# Side-chain replacements in a minibinder against GreA

A loop proline of the bacterial transcription elongation factor GreA lies against the middle helix of an 86-residue minibinder. All structures and effects described here are predictions from a structural model, plausible but untested by experiment.

Target sequence: MAKFIYMSREGIDKLRNELRRLVEVEQPLLSQKMATAREYGDIAENAEYDVAREEMDHLQRRIARLQETLSRAQLFDPTGLNPEEVTLLSTVELQDLKKPRKVTYTLVSPEEVDVDKHRISVQSPVGQALIGKKAGDKVTVEVPAGVLEFHIISVKRE

Starting binder: DDDDDVKEKIKELKKELKELLEEFRDEFFGPLSGPLEDEEYFAYYAAVDILNLLEDDDDDEEVIDILEELIEEIEELLKEVRRRRQ

Structure prediction before any mutation:
Amino acid sequence: MAKFIYMSREGIDKLRNELRRLVEVEQPLLSQKMATAREYGDIAENAEYDVAREEMDHLQRRIARLQETLSRAQLFDPTGLNPEEVTLLSTVELQDLKKPRKVTYTLVSPEEVDVDKHRISVQSPVGQALIGKKAGDKVTVEVPAGVLEFHIISVKRE
Amino acid sequence: DDDDDVKEKIKELKKELKELLEEFRDEFFGPLSGPLEDEEYFAYYAAVDILNLLEDDDDDEEVIDILEELIEEIEELLKEVRRRRQ
């Protein structure tokens, strides 16, 4: 089954606007930059052209990534959802099963993630494992630093 | 460096990891950045998850090992991605 990426309306609109900007503004600017560099220099030894080409390659991959994300995006609509289930904008209290500690996460869209306290992406390893779960559930998450094991204490949603 | 040596080390490592993660995000999620491989996004988000998990842990020596491992992984990731961009 294809995985869905749950996003707020604002998050989806932000991605669409970014995609539009990359295609309508950034891509033409880089195309012009490459054409100008090619006109005035030896292409084989033109550092300006090489940099612009690398930037174009990166831009095109970013465009493809945004298109894939949007193709999987599903508008988050809490209407009809079980209020006890972890969803976007849920605040989840977890008991770490390997250490005597509790942690609280609030799940946000990828565009709202910063290295902020307690706010993680719904696309993160922990975020993905929590989506759809309820208080009382146990989750196991594989991350580069090892295996995380949590017991969900509570789920709160606005 | 008497009784707070572990706390100071953990504080230093959290700051270092946070700065690395911000550097990674600014360099590789910006409008002119190329896309990352799925494993690279996973590593970044996993590090953010773990840094948040450890926020209140400031006197457990095992946290030092975890943070040092994450810092090394993100540093290697930065070098790998930068090398590919050459």
């Amino acid at each position: 089954m294809a995985k869905f990426i749950y996003m707020s309306r604002e998050g989806i609109d932000k991605l669409r606007n970014e995609l539009r900007r990359l295609v309508e503004v950034e891509q033409p600017l880089l195309s012009q930059k490459m054409a100008t560099a090619r006109e005035y220099g030896d292409i084989a030894e033109n550092a300006e052209y090489d940099v612009a080409r690398e930037e174009m390659d990166h831009l095109q991959r970013r465009i493809a990534r945004l298109q894939e994300t949007l193709s999987r995006a599903q508008l988050f609509d809490p209407t009809g959802l079980n209020p006890e289930e972890v969803t976007l904008l849920s605040t989840v209290e977890l008991q770490d099963l390997k250490k005597p500690r509790k942690v609280t996460y609030t799940l946000v869209s990828p565009e709202e993630v910063d290295v902020d306290k307690h706010r993680i992406s719904v696309q993160s390893p922990v975020g993905q494992a929590l989506i759809g779960k309820k208080a009382g559930d146990k989750v196991t998450v594989e991350v580069p630093a090892g295996v995380l094991e949590f017991h969900i204490i509570s789920v709160k949603r606005e | 460096d008497d009784d707070d040596d572990v706390k100071e080390k953990i504080k230093e490592l959290k700051k270092e990891l946070k700065e690395l993660l911000e550097e990674f995000r600014d360099e590789f999620f910006g409008p002119l950045s190329g896309p990352l491989e799925d494993e690279e996004y996973f590593a970044y988000y996993a590090a953010v998850d773990i840094l948040n998990l450890l926020e209140d842990d400031d006197d457990d020596e095992e946290v030092i090992d975890i943070l040092e491992e994450l810092i090394e992984e993100i540093e290697e990731l930065l070098k790998e991605v930068r090398r590919r961009r050459q």

That proline, target P144, and target P125 both touch binder F42 and A46. Further along helix 2, binder D49 hydrogen-bonds to the target and L53 rests on a largely nonpolar patch. Each mutant is built on the working design, the best so far, and compared with it.

## Helix 2 and its flanks

In L21I+F42Y, the original leucine grazes target V115 from helix 1, and the phenylalanine lies on both prolines. The mutant is predicted to bind better and becomes the working design. Y42 keeps the proline contacts and adds a hydrogen bond to the backbone of target E142, while I21 still grazes V115. Helix 3 also gains contacts with target P144 and A145. The new hydroxyl plausibly helps, although neither replacement is tested alone.

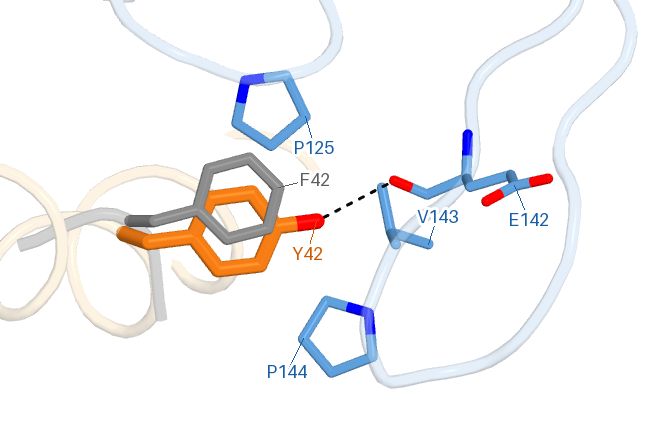
F42Y beside target P125, E142 and P144, with the old side chain gray, the new one orange and target residues blue. In every panel, a dashed line is a polar contact in that particular model; some don't hold up in repeat predictions, and the text doesn't count them.

S33I+L53E alters a loop serine touching target R62 and the leucine seated on target R101, V103, L148 and F150. Predicted affinity falls sharply, and no reliable complex emerges. Burying a carboxylate among nonpolar side chains is the likely cost, though S33I may contribute.

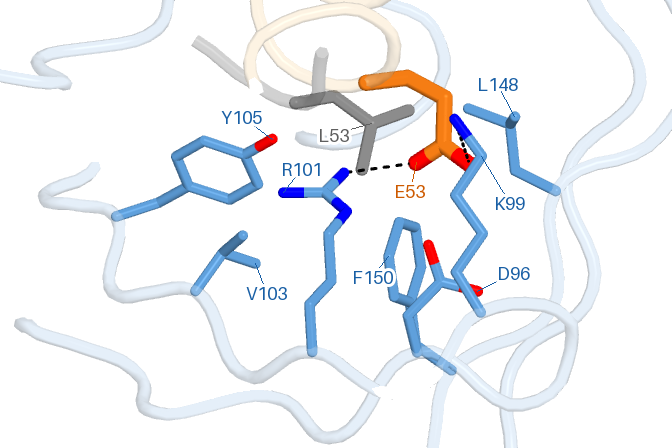
L53E among target R101, V103, L148 and F150.

F29L+Y41F changes a loop ring that brushes target E111 and a helix 2 ring that brushes target R65. Predicted affinity holds about level, and the working design stays. L29 makes only glancing contacts and F41 no lasting ones, suggesting that both are peripheral.

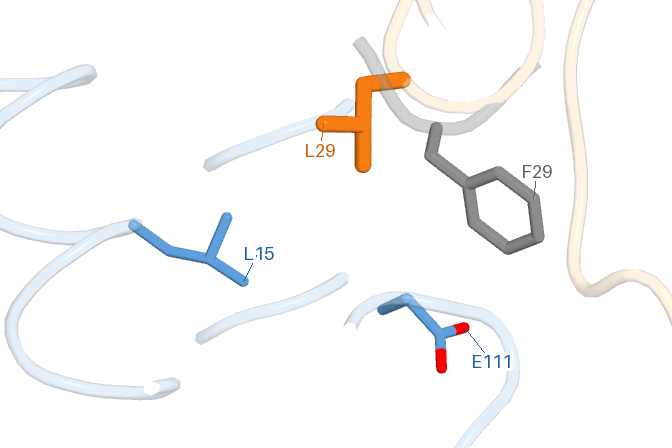
F29L near target L15 and E111, with the old binder overlaid on the new pose.

E37Q+D49H replaces a loop glutamate with no steady partner and the aspartate that hydrogen-bonds to target S124, the V126 backbone and, through its own backbone, Y105. This mutant is predicted to bind far worse. It cannot be placed with confidence, probably because a bulkier imidazole cannot reproduce the carboxylate's hydrogen bonds.

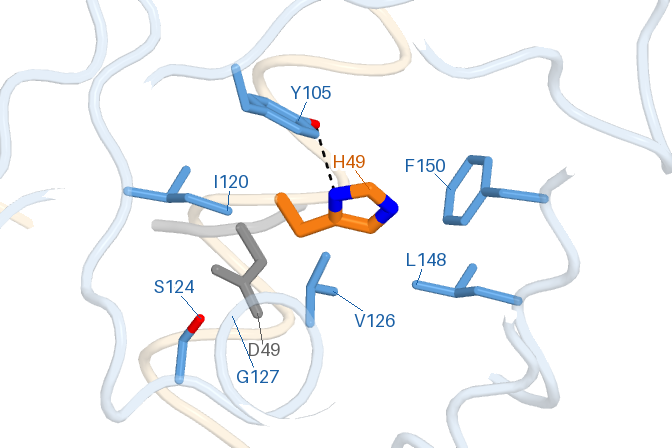
D49H among target Y105, I120, S124 and V126.

## The loop before helix 2

In P35G+L36E, the proline rests on target R61 and the leucine has no stable contact. Predicted binding is essentially unchanged, and neither replacement is kept. G35 skims target K3 and E36 finds no partner, so the R61 contact appears dispensable.

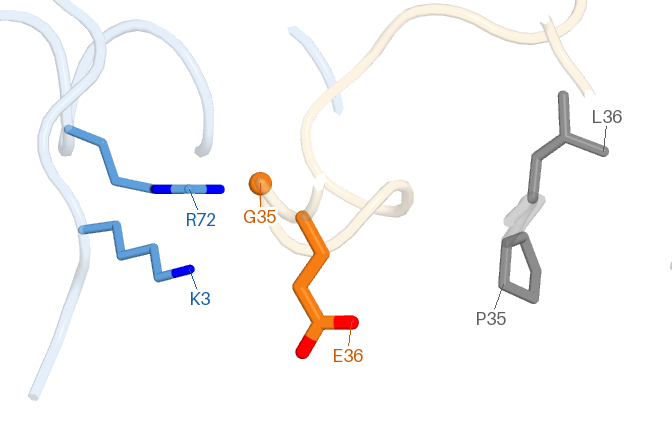
P35G+L36E in overlay, with target K3 and R72.

P31A+L36P removes a proline that lightly touches target E18 and R21 and puts one in place of the unengaged leucine. The mutant is predicted to bind about as well and is set aside. A31 has no lasting contact and P36 just reaches target Q123, consistent with a tolerant loop.

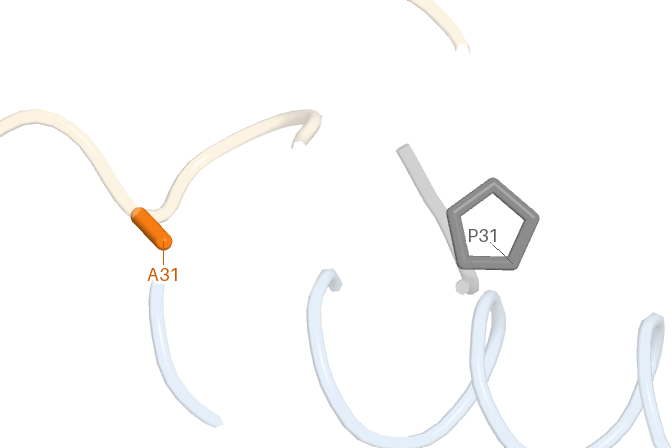
P31A in overlay, with no target residue near enough to draw.

## The helical face and its edges

L54M+R84E changes a helix 2 leucine grazing target R101 and a helix 3 arginine grazing target E54 and H58. Predicted affinity falls steeply. M54 still grazes R101 and E84 loses contact, while the binder shifts, breaking its D57 salt bridge to R101 and its N52 packing on target H118. The faint contacts at the replaced positions do not explain so large a loss.

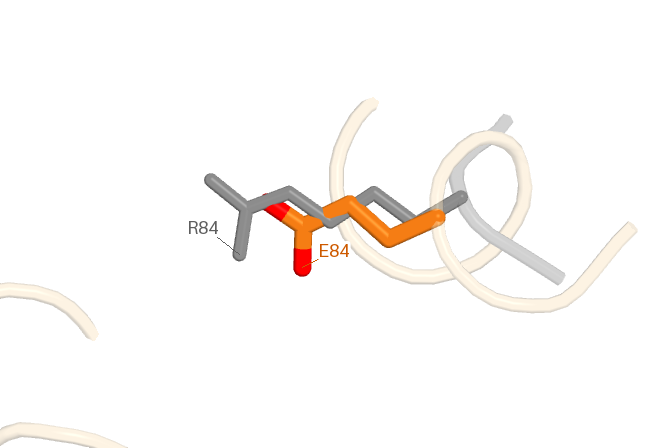
R84E in overlay, with no target residue in drawing range.

L36F+Y42W enlarges the unengaged loop leucine and the tyrosine that touches both target prolines and the E142 backbone. Predicted affinity scarcely moves, so the working design stands. F36 finds no partner, and W42 covers target P125, V143 and P144 without the hydrogen bond. Broader packing may offset that loss.

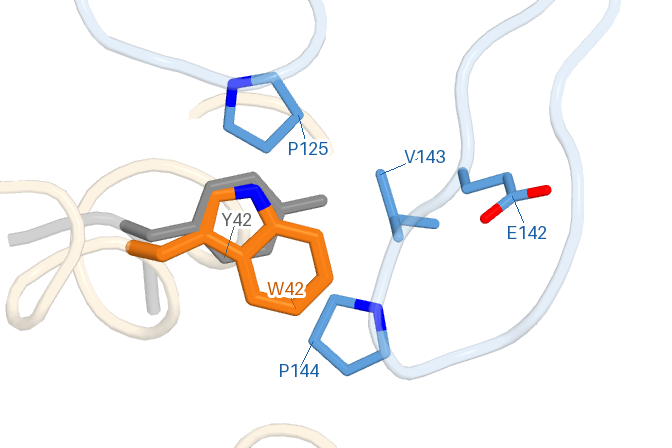
Y42W in overlay, against target P125, E142, V143 and P144.

Y44F+A46W alters a helix 2 tyrosine skimming target V113 and the alanine lying against target P125 and P144. The mutant is predicted to bind much worse, and no dependable pose results. An indole probably cannot fit where a methyl group meets the prolines, although Y44F is not excluded.

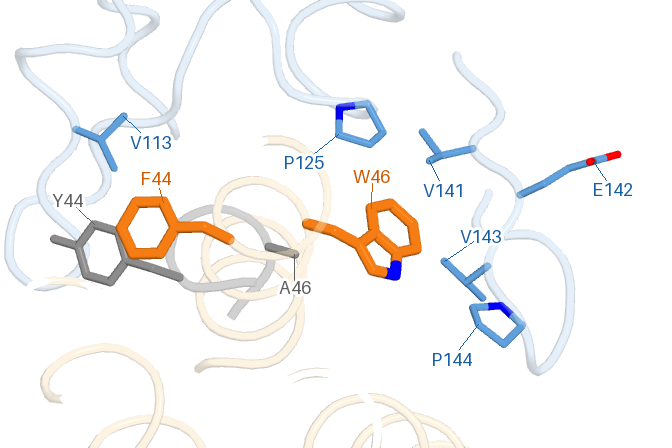
Y44F+A46W with target V113, P125, V143 and P144.

L36H+Y44W replaces the same tyrosine beside V113, along with the contact-free loop leucine. Predicted binding stays similar, and the pair is dropped. H36 remains unengaged, while W44 settles on target P110 and V113. Binder V48 trades target V115 for I120, suggesting that contacts are rearranged without net benefit.

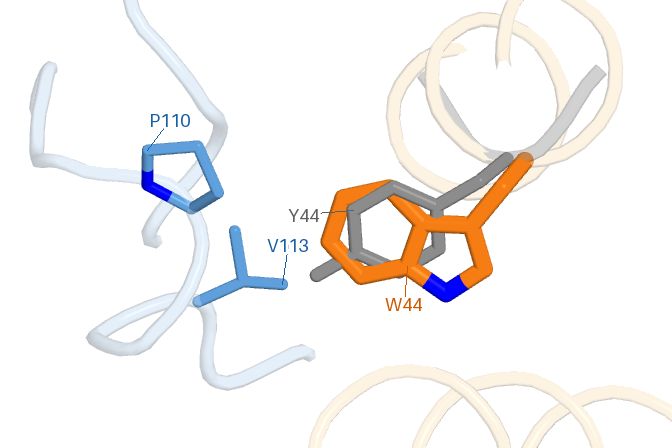
Y44W in overlay, beside target P110 and V113.

F29I+R84E changes the loop ring brushing target E111 and the arginine brushing target E54 and H58. Predicted affinity is about the same, and neither is retained. I29 grazes target P110, E84 has no steady contact, and the binder again shifts. Because R84E is tolerated here, the earlier loss more likely reflects L54M or that particular pairing.

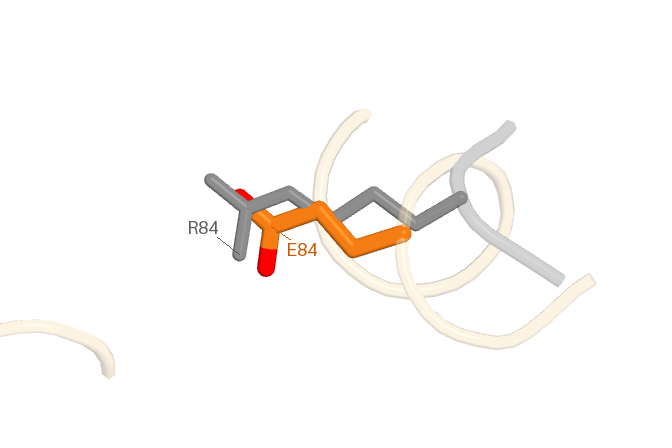
R84E in overlay, without any target residue close enough to show.

## Contacts around target H118 and S121

In N52I+Q86P, the helix 2 asparagine touches and hydrogen-bonds to target H118, and the terminal glutamine just reaches target E54. Predicted affinity rises, and both replacements enter the working design. I52 lies against target Y105, V115 and H118, while P86 has no lasting contact. Nonpolar packing at 52 probably outweighs the lost hydrogen bond, though the two effects are not separated.

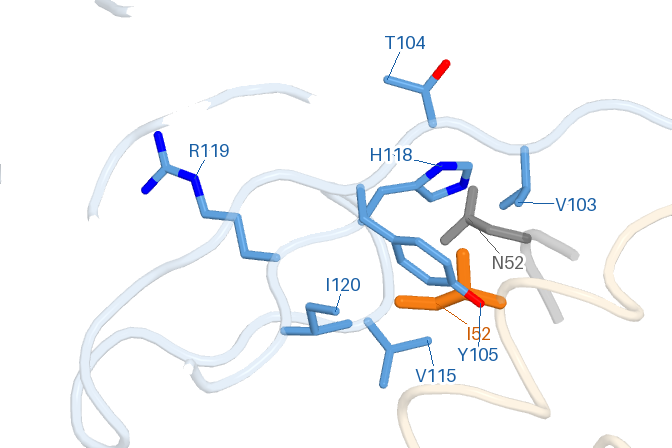
N52I among target Y105, V115, H118 and I120.

S33D+Y45H replaces the loop serine, now grazing target R65, and a helix 2 tyrosine spanning target P110, S121, Q123 and S124. The mutant is predicted to bind comparably and is not adopted. D33 forms a salt bridge with target R72 and contacts target K3 and P110, while H45 retains only S121 and S124. Gains and losses may cancel.

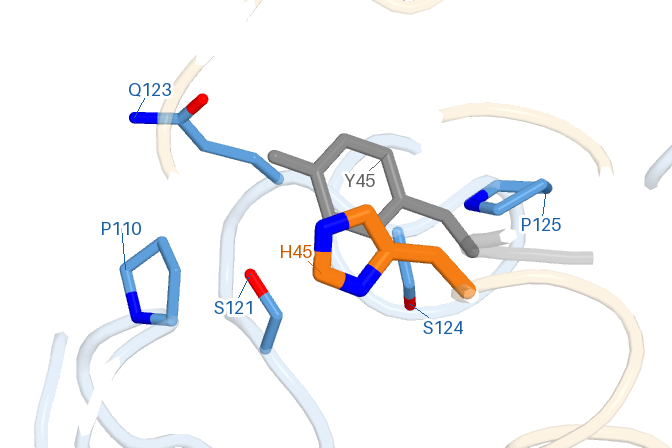
Y45H with target P110, S121, Q123 and S124.

R25Q+Y45H pairs that same tyrosine replacement with one at a helix 1 arginine skimming target V113. Again predicted affinity holds steady, leaving the working design in place. Q25 hydrogen-bonds to the V113 backbone, and H45 keeps the two serines. Either both partner replacements compensate, or the smaller ring is sufficient.

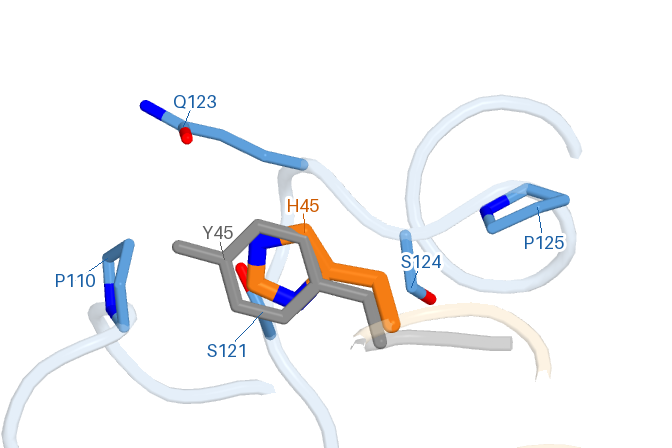
Y45H beside target S121, S124 and P125.

## Contacts around target V143 and V126

F29Y+E69M alters the loop ring, now resting on target E111, and a helix 3 glutamate against target P144. Little changes in predicted binding, and the mutant is left behind. Y29 only brushes target L15 and E111, while M69 reaches both P144 and A145. Extra contact at this rim seems to add little.

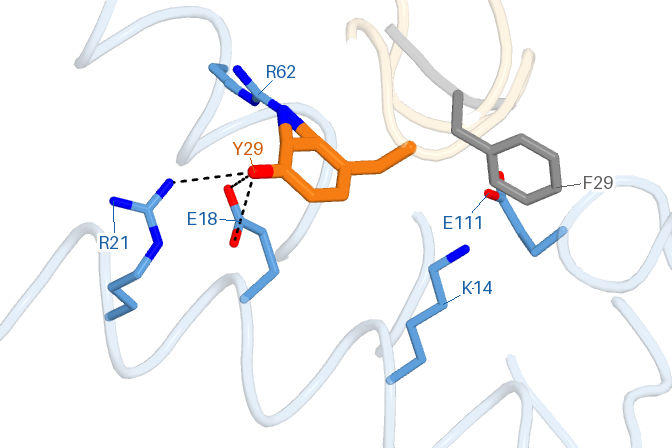
F29Y in overlay, near target E18, R21, R62 and E111.

I50V+D57E shortens the helix 2 isoleucine on target V143 and lengthens a loop aspartate paired with target K99 and R101. Predicted affinity remains level, and neither is carried forward. V50 still meets V143 and E57 keeps the R101 salt bridge, so these conservative replacements apparently preserve enough.

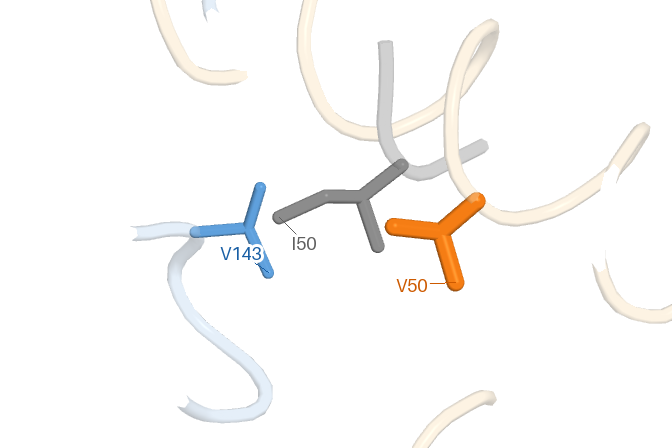
I50V against target V143.

D49P+E69A replaces the aspartate bonded to target S124 and V126 and the glutamate on target P144. The mutant is predicted to bind worse. P49 keeps the backbone hydrogen bond to target Y105 and lies against Y105, I120 and V126, but the carboxylate's bonds vanish and A69 loses contact. As with histidine, those missing bonds are a likely cause, and proline may also strain the helix.

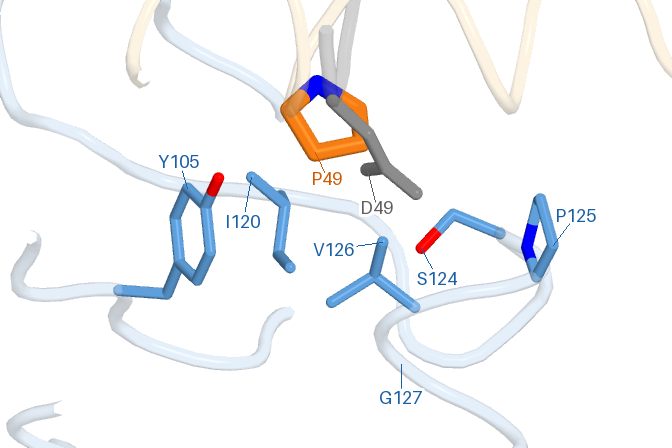
D49P among target Y105, I120, S124 and V126.

## The whole interface

The best design carries L21I+F42Y+N52I+Q86P and is predicted to bind far better than the starting binder.

Final binder: DDDDDVKEKIKELKKELKELIEEFRDEFFGPLSGPLEDEEYYAYYAAVDILILLEDDDDDEEVIDILEELIEEIEELLKEVRRRRP

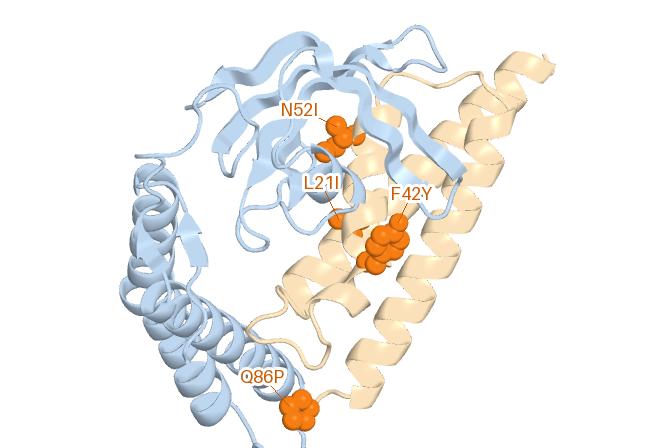
The final complex, with the target pale blue, the binder pale orange and side chains that differ from the start as orange spheres.

The predictions favor an interface carried by binder helix 2. They suggest an aromatic ring at 42, tyrosine or tryptophan, and a small residue at 46 against target P125 and P144. Aspartate at 49 suits target S124 and the V126 backbone. Aliphatic side chains suit 50, 52 and 53, with isoleucine at 52 reaching target Y105, V115 and H118, and leucine at 53 covering target V103, L148 and F150.

Position 45 accepts tyrosine or histidine, an acidic residue at 57 complements target R101, and the loop before helix 2 tolerates many replacements without clear gain. Judging from paired replacements, the predictions argue against bulk at 46, loss of the carboxylate at 49, negative charge at 53 and possibly methionine at 54.